# Swapping residues in a minibinder against a putative Clostridium acyltransferase

The target is a putative acyltransferase from Clostridium.

Target sequence: MASYKYLYINNDSGLYKEVVELRYRIFFKPFNCSMDMVFDNLEGESIHLVCCHNNIVAAGYARLNIIDKTAQISQVVVKEEYRKKGIGSELIRELTDKSRESGMKKIILNAKIEIVNLYRSLGYETVGQEFPSIKTGLSHIRMEKII

Starting binder sequence: KEFTDEDIENLLEQSELGKFVIELYTKIFKGKGVSPEDIKKRAYSILKKYLKYVAKEEGEEAALKVPISQLKQDMPEV

Predicted structure:
């Protein structure tokens, strides 16, 4: 019997270590980056959301930062074996609700061009120009949602 | 006033930013049959596109002063 739970965790949680390893393995390890590349200047004040399967496996993760009256979502990842089950969309919905409950009026993210339509289906719209990821060379664009 | 390719190339020579991206790309393409010359070309190409974006969004002065920490933050994944 499968069980998916969406949990806010702090950096003392055993799940935090697991999602740091997941972020490294998916986003950085294929590019021979060191572990420290996982941690940018946002990490220290980030809110961490985990999709946990059967209380054991971090199946997905997303990060939220609140800067003034704007919320920012970043580092959204779903383990490959858990993809196409709506986990990514639910992570975004949960963080959107969290942002609204916190009094934020706008939420932003940077999306790969090929998945812009996913975020449009969640009420996000593109803002500004495309830019490349330095690491991957893939085009990204800022998106925002008024909440 | 448009931020030129020559301005970008001059910025990249002997800069900490250019050095960082070349070192990053050297690691990324290690063992993948890409020559050091091609690695440098790819690194400069992507950094040029990124700096033109910054110049357009934030102005030429901002593009000339991009710190390495900003590159890390602007390496998005999803």
């Amino acid at each position: 019997m499968a069980s998916y739970k969406y949990l806010y965790i702090n950096n003392d949680s055993g799940l935090y270590k697991e999602v740091v390893e997941l972020r490294y393995r998916i986003f950085f390890k294929p590019f021979n980056c060191s572990m420290d590349m996982v941690f940018d200047n946002l990490e220290g004040e980030s809110i961490h959301l985990v999709c946990c399967h059967n209380n054991i496996v971090a199946a997905g993760y997303a990060r939220l930062n609140i800067i003034d009256k704007t919320a920012q979502i970043s580092q959204v990842v779903v383990k490959e074996e858990y993809r196409k089950k709506g986990i990514g969309s639910e992570l975004i919905r949960e963080l959107t609700d969290k942002s609204r409950e916190s009094g934020m009026k706008k939420i932003i993210l940077n999306a790969k061009i090929e998945i812009v339509n996913l975020y449009r289906s969640l009420g996000y719209e593109t803002v500004g120009q495309e830019f490349p990821s330095i690491k991957t060379g893939l085009s990204h664009i800022r998106m925002e949602k008024i909440i | 006033k448009e931020f030129t390719d020559e301005d970008i190339e001059n910025l990249l020579e002997q800069s900490e930013l250019g050095k960082f991206v070349i070192e990053l790309y050297t690691k990324i393409f290690k063992g993948k049959g890409v020559s050091p010359e091609d690695i440098k070309k790819r690194a400069y190409s992507i950094l040029k596109k990124y700096l033109k974006y910054v110049a357009k969004e934030e102005g030429e002065e901002a593009a000339l002063k991009v710190p390495i920490s900003q590159l890390k933050q602007d390496m998005p994944e999803v």

All structures and effects described here are computed predictions, and none has been confirmed by experiment.

## Step 1: valine in place of Ile28, isoleucine in place of Leu47, phenylalanine in place of Val78

The starting binder is the reference, the best design so far. Its Ile28 rests against target Phe31, Leu47 grazes target Ile134, and the terminal Val78 meets target Val76, Ile115 and Tyr119.

The modelled interaction gets weaker, and the swaps are dropped. No reliable binding arrangement emerges, so contacts cannot explain the loss. All three swaps remain hydrophobic, which suggests that size and shape matter too.

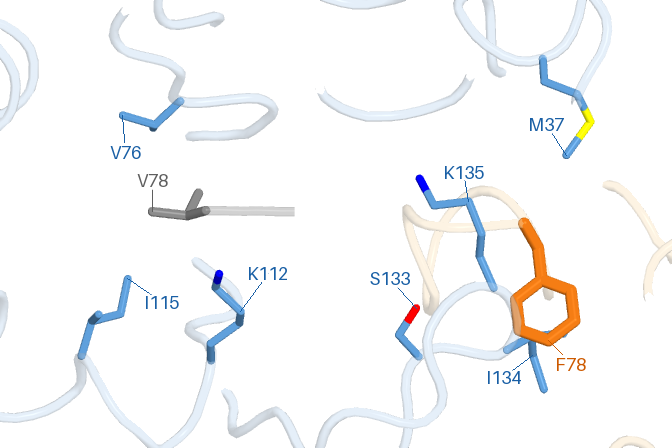
Phenylalanine in place of binder Val78, overlaid on the reference pose near target Val76 and Ile115, with the old side chain gray, the new one orange and target residues blue. Dashes in these pictures mark polar contacts in a single prediction; some don't hold up in repeat predictions, and the text doesn't count them.

## Step 2: phenylalanine in place of Tyr25, arginine in place of Lys56

Binder Tyr25, in helix 2, hydrogen-bonds to the backbone of target Ile134. Lys56, in helix 3, lies against target Gln129.

This pair scores below the reference and is discarded. Its placement is uncertain. Phenylalanine lacks tyrosine's hydroxyl, so a lost hydrogen bond is a plausible cause, though the arginine may contribute.

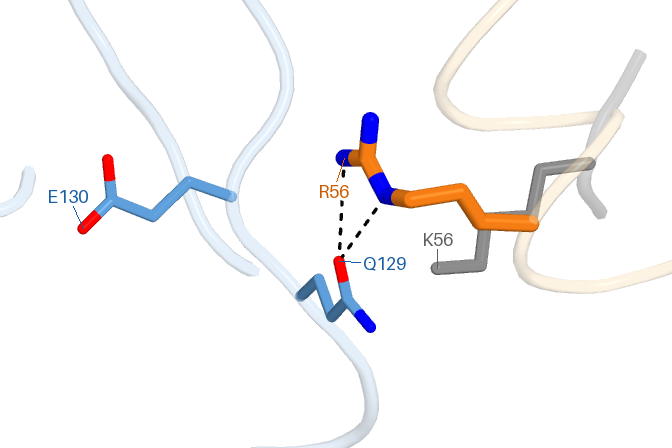
Arginine in place of binder Lys56, with target Gln129 and Glu130.

## Step 3: asparagine in place of Ile46, phenylalanine in place of Leu71, glutamine in place of Pro76

Binder Ile46 covers target Pro132, Ile134 and Gly137. Leu71 also touches target Ile134, while Pro76, in the binder's tail, contacts target Asn110.

The combination is predicted to be deleterious and is set aside. The model cannot place it with confidence. One possibility is that polar asparagine suits the largely nonpolar surface beneath position 46 poorly.

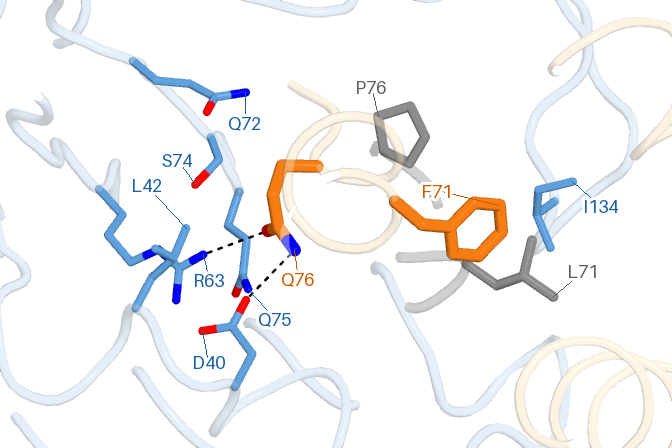
Glutamine in place of binder Pro76 and phenylalanine in place of Leu71, with target Asp40, Gln75 and Ile134.

## Step 4: serine in place of Gln73, aspartate in place of Pro76

Binder Gln73, in helix 5, hydrogen-bonds to target Asn41, and Pro76 leans on target Asn110.

The predicted effect is neutral, so the reference stands. Ser73 only brushes the target. Asp76 forms a salt bridge with target Arg63 and a hydrogen bond with Gln75, but sits near the like charge of Asp40. Binder Tyr25 gains packing on target Ile134, while Lys72 loses its salt bridge to target Asp36. Gains and losses seem to cancel.

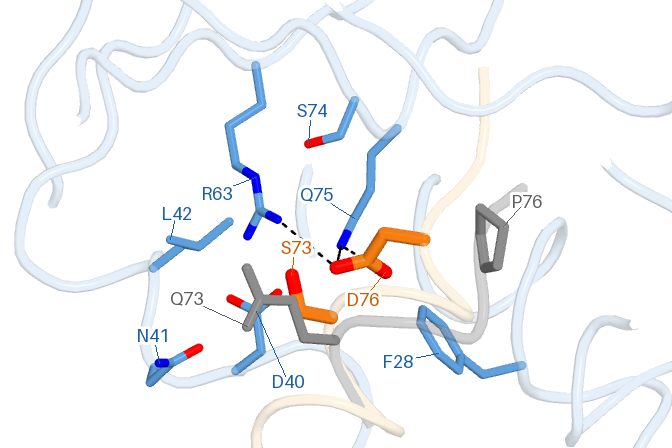
Aspartate in place of binder Pro76 and serine in place of Gln73, with target Asp40, Asn41, Arg63 and Gln75.

## Step 5: arginine in place of Lys72, lysine in place of Gln73, arginine in place of Met75

Binder Lys72 pairs with target Asp36 and lies against Met37. Gln73 bonds to target Asn41, and Met75 has no consistent partner.

With these swaps the modelled interaction weakens, and none is kept. All three new side chains are positively charged, but without a dependable pose the loss cannot be traced to any one.

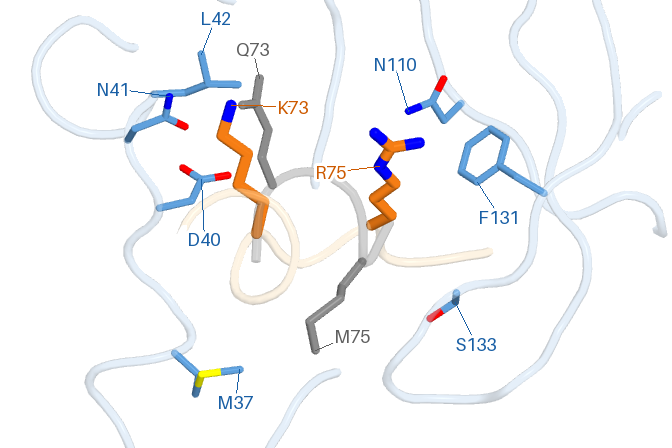
Arginine in place of binder Met75 and lysine in place of Gln73, overlaid on the reference pose near target Met37, Asp40 and Asn41.

## Step 6: tyrosine in place of Lys49, tryptophan in place of Pro76

Binder Lys49, in helix 3, touches target Pro132, and Pro76 touches target Asn110.

The variant scores below the reference and goes no further. Its position on the target is unresolved. Both swaps add bulky rings, and either might be hard to accommodate.

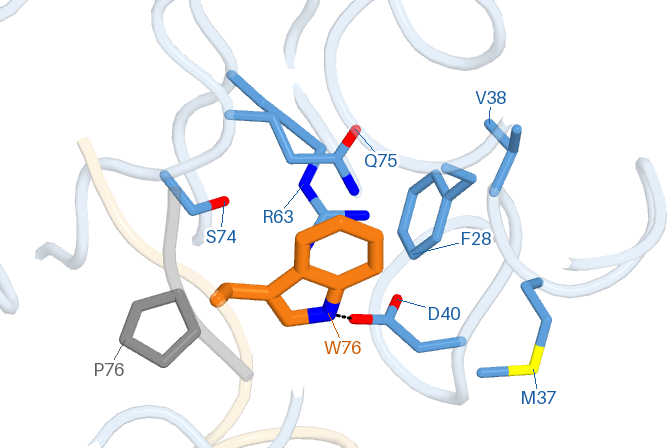
Tryptophan in place of binder Pro76, with target Phe28, Val38 and Gln75.

## Step 7: glutamine in place of Lys27, phenylalanine in place of Leu71

Binder Lys27 rests on target Asn32 and hydrogen-bonds to it through its own backbone. Leu71 contacts target Ile134.

These swaps are predicted to be deleterious and are rejected. No trustworthy contacts are available to explain this. Phe71 also appears in step 3, making it a suspect, although it is isolated in neither step.

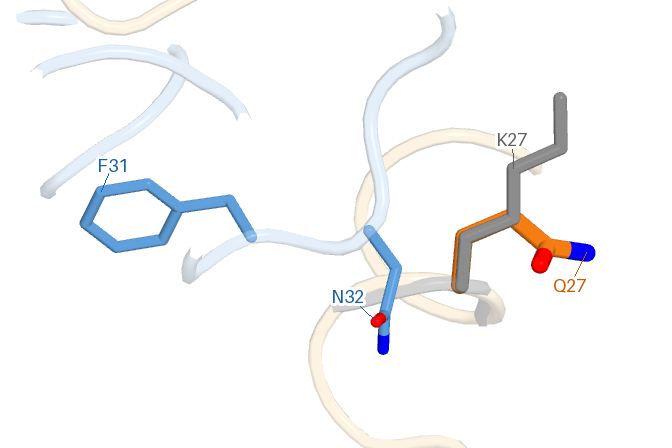
Glutamine in place of binder Lys27, overlaid on the reference pose beside target Phe31 and Asn32.

## Step 8: tryptophan in place of Met75, leucine in place of Val78

In the binder's tail, Met75 makes no steady contact, whereas Val78 sits among target Val76, Ile115 and Tyr119.

The modelled interaction gets weaker, leaving the reference unchanged. The pose is again unreliable. Together with step 1, this hints that extra bulk at the binder's tip is unhelpful, though the accompanying swaps could be responsible.

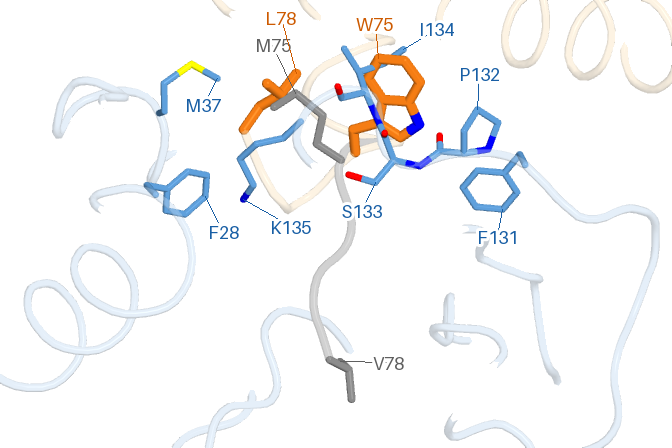
Tryptophan in place of binder Met75 and leucine in place of Val78, overlaid on the reference pose near target Phe28, Met37 and Ile134.

## Step 9: glutamine in place of Phe20, arginine in place of Gln73, leucine in place of Glu77

Binder Phe20, in helix 2, contacts target Met37. Gln73 bonds to target Asn41, and Glu77 lies against target Phe27.

This design scores far below the reference and is abandoned. It finds no convincing placement. Losing an aromatic ring at 20 or an acid at 77 could each be costly.

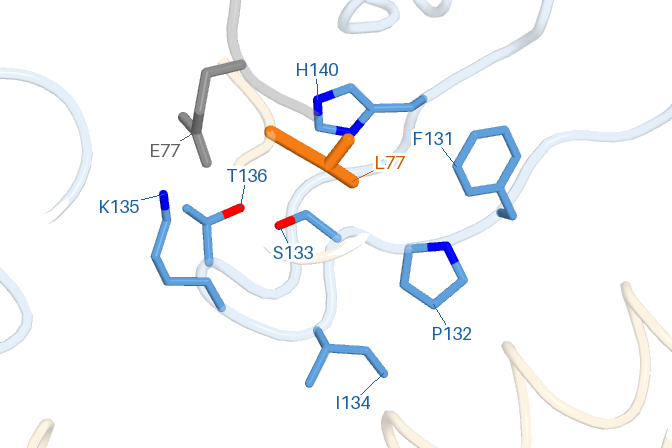
Leucine in place of binder Glu77, overlaid on the reference pose near target Ser133, Lys135, Thr136 and His140.

## Step 10: asparagine in place of Leu11, phenylalanine in place of Pro76

Binder Leu11 lies in a loop with no steady target contact. Pro76 rests on target Asn110.

The modelled interaction gets much stronger, and this design becomes the reference. Phe76 nestles against target Phe27, Phe28, Val38 and Gln75. Binder Lys72 loses its salt bridge to target Asp36 but bonds to the backbone of Phe39. Binder Asp74 gains a hydrogen bond to target Asn110 and contact with Phe131.

Asn11 makes no steady contact, so burying a ring in a hydrophobic patch is the likelier explanation, although the swaps are not separated. The tryptophan of step 6 may be too large for this patch, or its companion swap may mask a benefit.

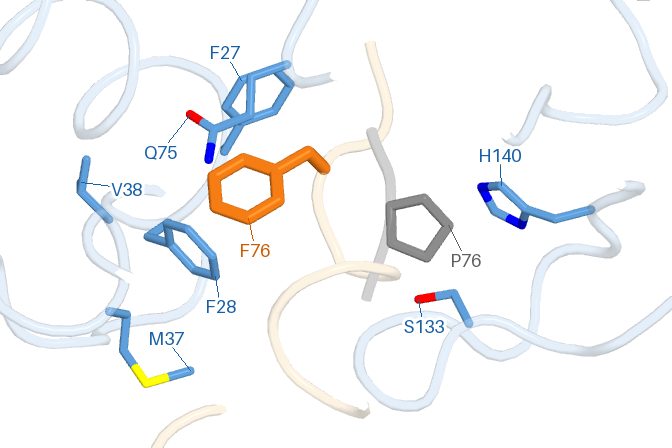
Phenylalanine in place of binder Pro76, with target Phe27, Phe28, Val38 and Gln75.

## Step 11: valine in place of Ile28, methionine in place of Asp74

In the new reference, binder Ile28 touches target Phe31 and Lys135. Asp74 bonds to target Asn110 and lies against Phe131.

The pair is predicted to be deleterious and is not retained. The shorter Val28 keeps target Phe31 but no longer reaches Lys135. Met74 keeps target Phe131 but loses the hydrogen bond. Either loss might account for the decline.

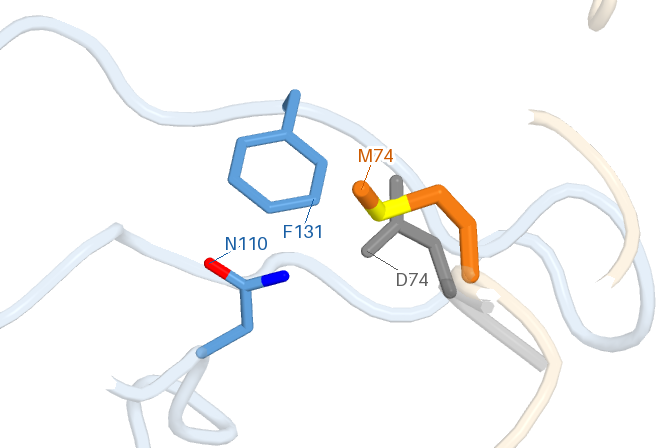
Methionine in place of binder Asp74, with target Asn110 and Phe131.

## Step 12: arginine in place of Lys72, arginine in place of Gln73, glutamate in place of Asp74

Binder Lys72 hydrogen-bonds to the backbone of target Asp36 and Phe39 and contacts Met37. Gln73 bonds to target Asn41 between Asp40 and Leu42, while Asp74 engages target Asn110 and Phe131.

This design scores above the reference and replaces it. Arg72 keeps the lysine's contacts and adds a bond to the backbone of target Met37, and Arg73 preserves the glutamine's contacts. Glu74 merely grazes its partners. Binder Ser69, Met75 and Glu77 lose contacts with target Asn41, Ile134 and Lys135, respectively, the last a salt bridge.

Arginine can donate hydrogen bonds to several backbone carbonyls at once, which may outweigh these losses. Arg72 and Arg73 appear in the weaker designs of steps 5 and 9, so their value may depend on the surrounding sequence.

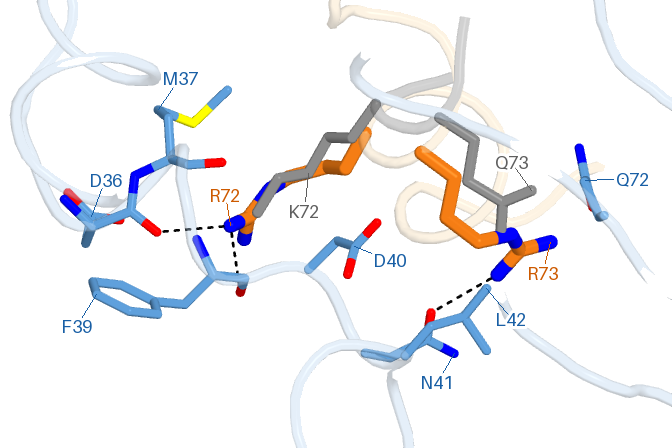
Arginines in place of binder Lys72 and Gln73, with target Asp36, Met37, Phe39, Asp40 and Asn41.

## Step 13: leucine in place of Phe20, serine in place of Ile46

Binder Phe20 touches target Met37, and Ile46 covers target Pro132 and Ile134.

The modelled interaction becomes much weaker, and both swaps are dropped. No dependable pose remains. As in steps 3 and 9, removing hydrophobic bulk from these helices may undermine the interface or the binder's own fold.

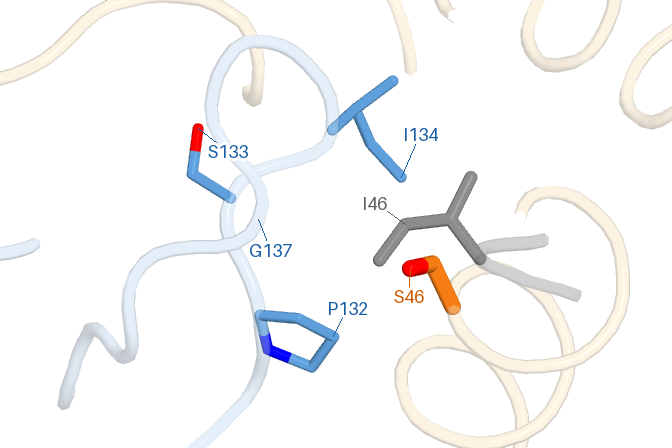
Serine in place of binder Ile46, with target Pro132, Ile134 and Gly137.

## Step 14: phenylalanine in place of Tyr25, lysine in place of Glu77

Binder Tyr25 lies against target Ile134 and bonds to its backbone. Glu77 now hydrogen-bonds to target Ser133 and Thr136, touches His140, and bonds through its backbone to Lys135.

The swaps are predicted to be strongly deleterious and are discarded. The placement is uncertain, but Phe25 lacks the hydroxyl, and lysine cannot accept hydrogen bonds as glutamate does. Both changes plausibly loosen the hold on this target loop.

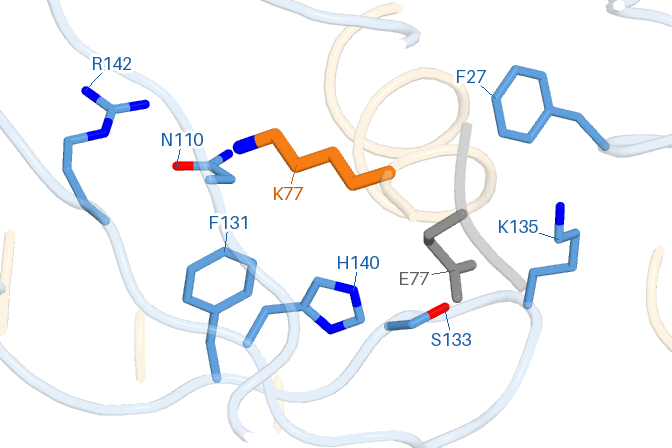
Lysine in place of binder Glu77, overlaid on the reference pose near target Ser133, Lys135 and His140.

## Step 15: lysine in place of Glu16, aspartate in place of Glu77

Binder Glu16, in helix 2, has no steady partner. Glu77 engages target Ser133, Lys135, Thr136 and His140.

The pair is predicted to be beneficial and is carried into the reference. Asp77 keeps the hydrogen bonds, and Lys16 makes no steady contact. Binder Ser69 regains target Asn41, while Tyr25 loses its packing on target Ile134. The shorter acid may hold the same bonds with less flexibility, but the contacts do not clearly explain the gain.

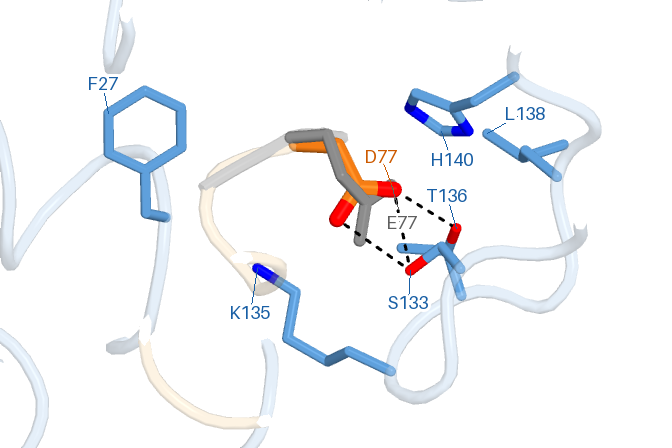
Aspartate in place of binder Glu77, with target Ser133, Lys135, Thr136 and His140.

## Step 16: aspartate in place of Glu74, aspartate in place of Phe76, phenylalanine in place of Asp77

Binder Glu74 skims target Asn110, Phe131 and Ser133. Phe76 occupies the patch around target Phe27 and Phe28, and Asp77 bonds to target Ser133, Lys135 and Thr136.

The variant scores far below the reference, which is retained. Asp76 has no steady contact, and Phe77 only brushes the target. Binder Arg72 loses its bond to target Asp36, and Arg73 loses target Asp40 and Asn41. New contacts, including a salt bridge from Asp74 to target Arg142, do not compensate. Ring and acid apparently each need their own site. Asp76 may be tolerated in step 4 because there it finds polar partners and displaces no ring.

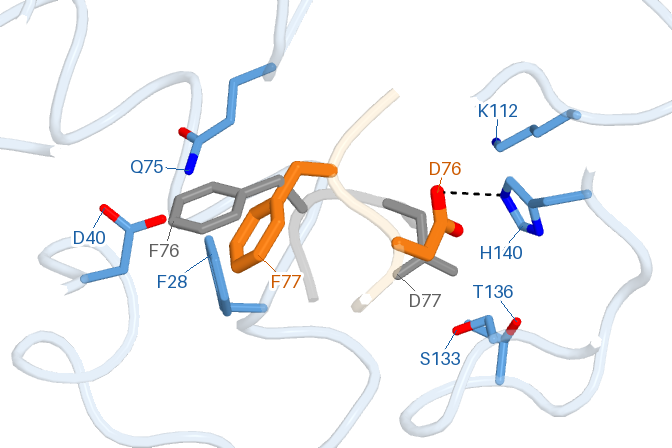
Phenylalanine in place of binder Asp77 and aspartate in place of Phe76, with the reference overlaid on the new pose near target Phe28, Ser133, Thr136 and His140.

## The resulting design

The best design is that of step 15, carrying Asn11, Lys16, Arg72, Arg73, Glu74, Phe76 and Asp77. Its predicted interaction is much stronger than the starting binder's, and its interface is modelled with confidence.

Final binder sequence: KEFTDEDIENNLEQSKLGKFVIELYTKIFKGKGVSPEDIKKRAYSILKKYLKYVAKEEGEEAALKVPISQLRREMFDV

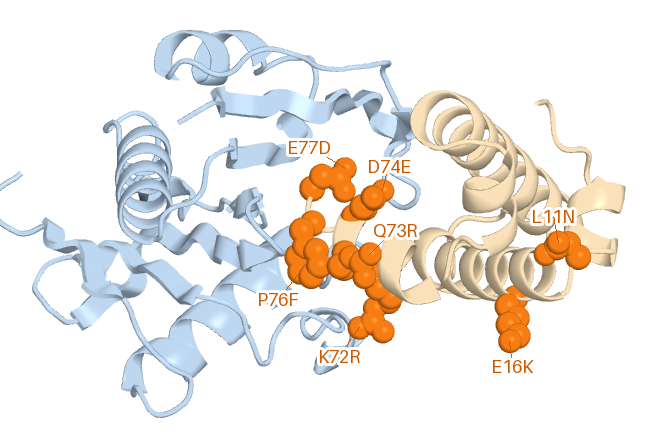
The final complex, with the target pale blue, the binder pale orange and side chains that differ from the start as orange spheres.

## What this target wants from a binder

The predictions favor a binder whose last helix and tail match several neighboring sites. Phenylalanine at 76 suits the hydrophobic patch of target Phe27, Phe28 and Val38. An acid at 77, aspartate in the best design, suits the hydroxyls of target Ser133 and Thr136. Arginine at 72 reaches the backbone of target Asp36, Met37 and Phe39, while a long polar side chain at 73 bonds to target Asn41.

They also favor preserving the hold on the target's Phe131 to Lys135 stretch, through binder Tyr25 with its hydroxyl, hydrophobic Val21, Ile28 and Ile46, and aromatic Tyr50 and Tyr53. In the tail, Met75 lies against target Phe28 and Met37, and Val78 against target Ile26 and Phe27.

The swaps to avoid, on these predictions, are polar residues at 46, hydrophobic or positive ones at 77, loss of the ring at 20 or 76, phenylalanine at 25 or 71, and extra bulk at 75 or 78. Each was tried only alongside other swaps, so these preferences remain inferences.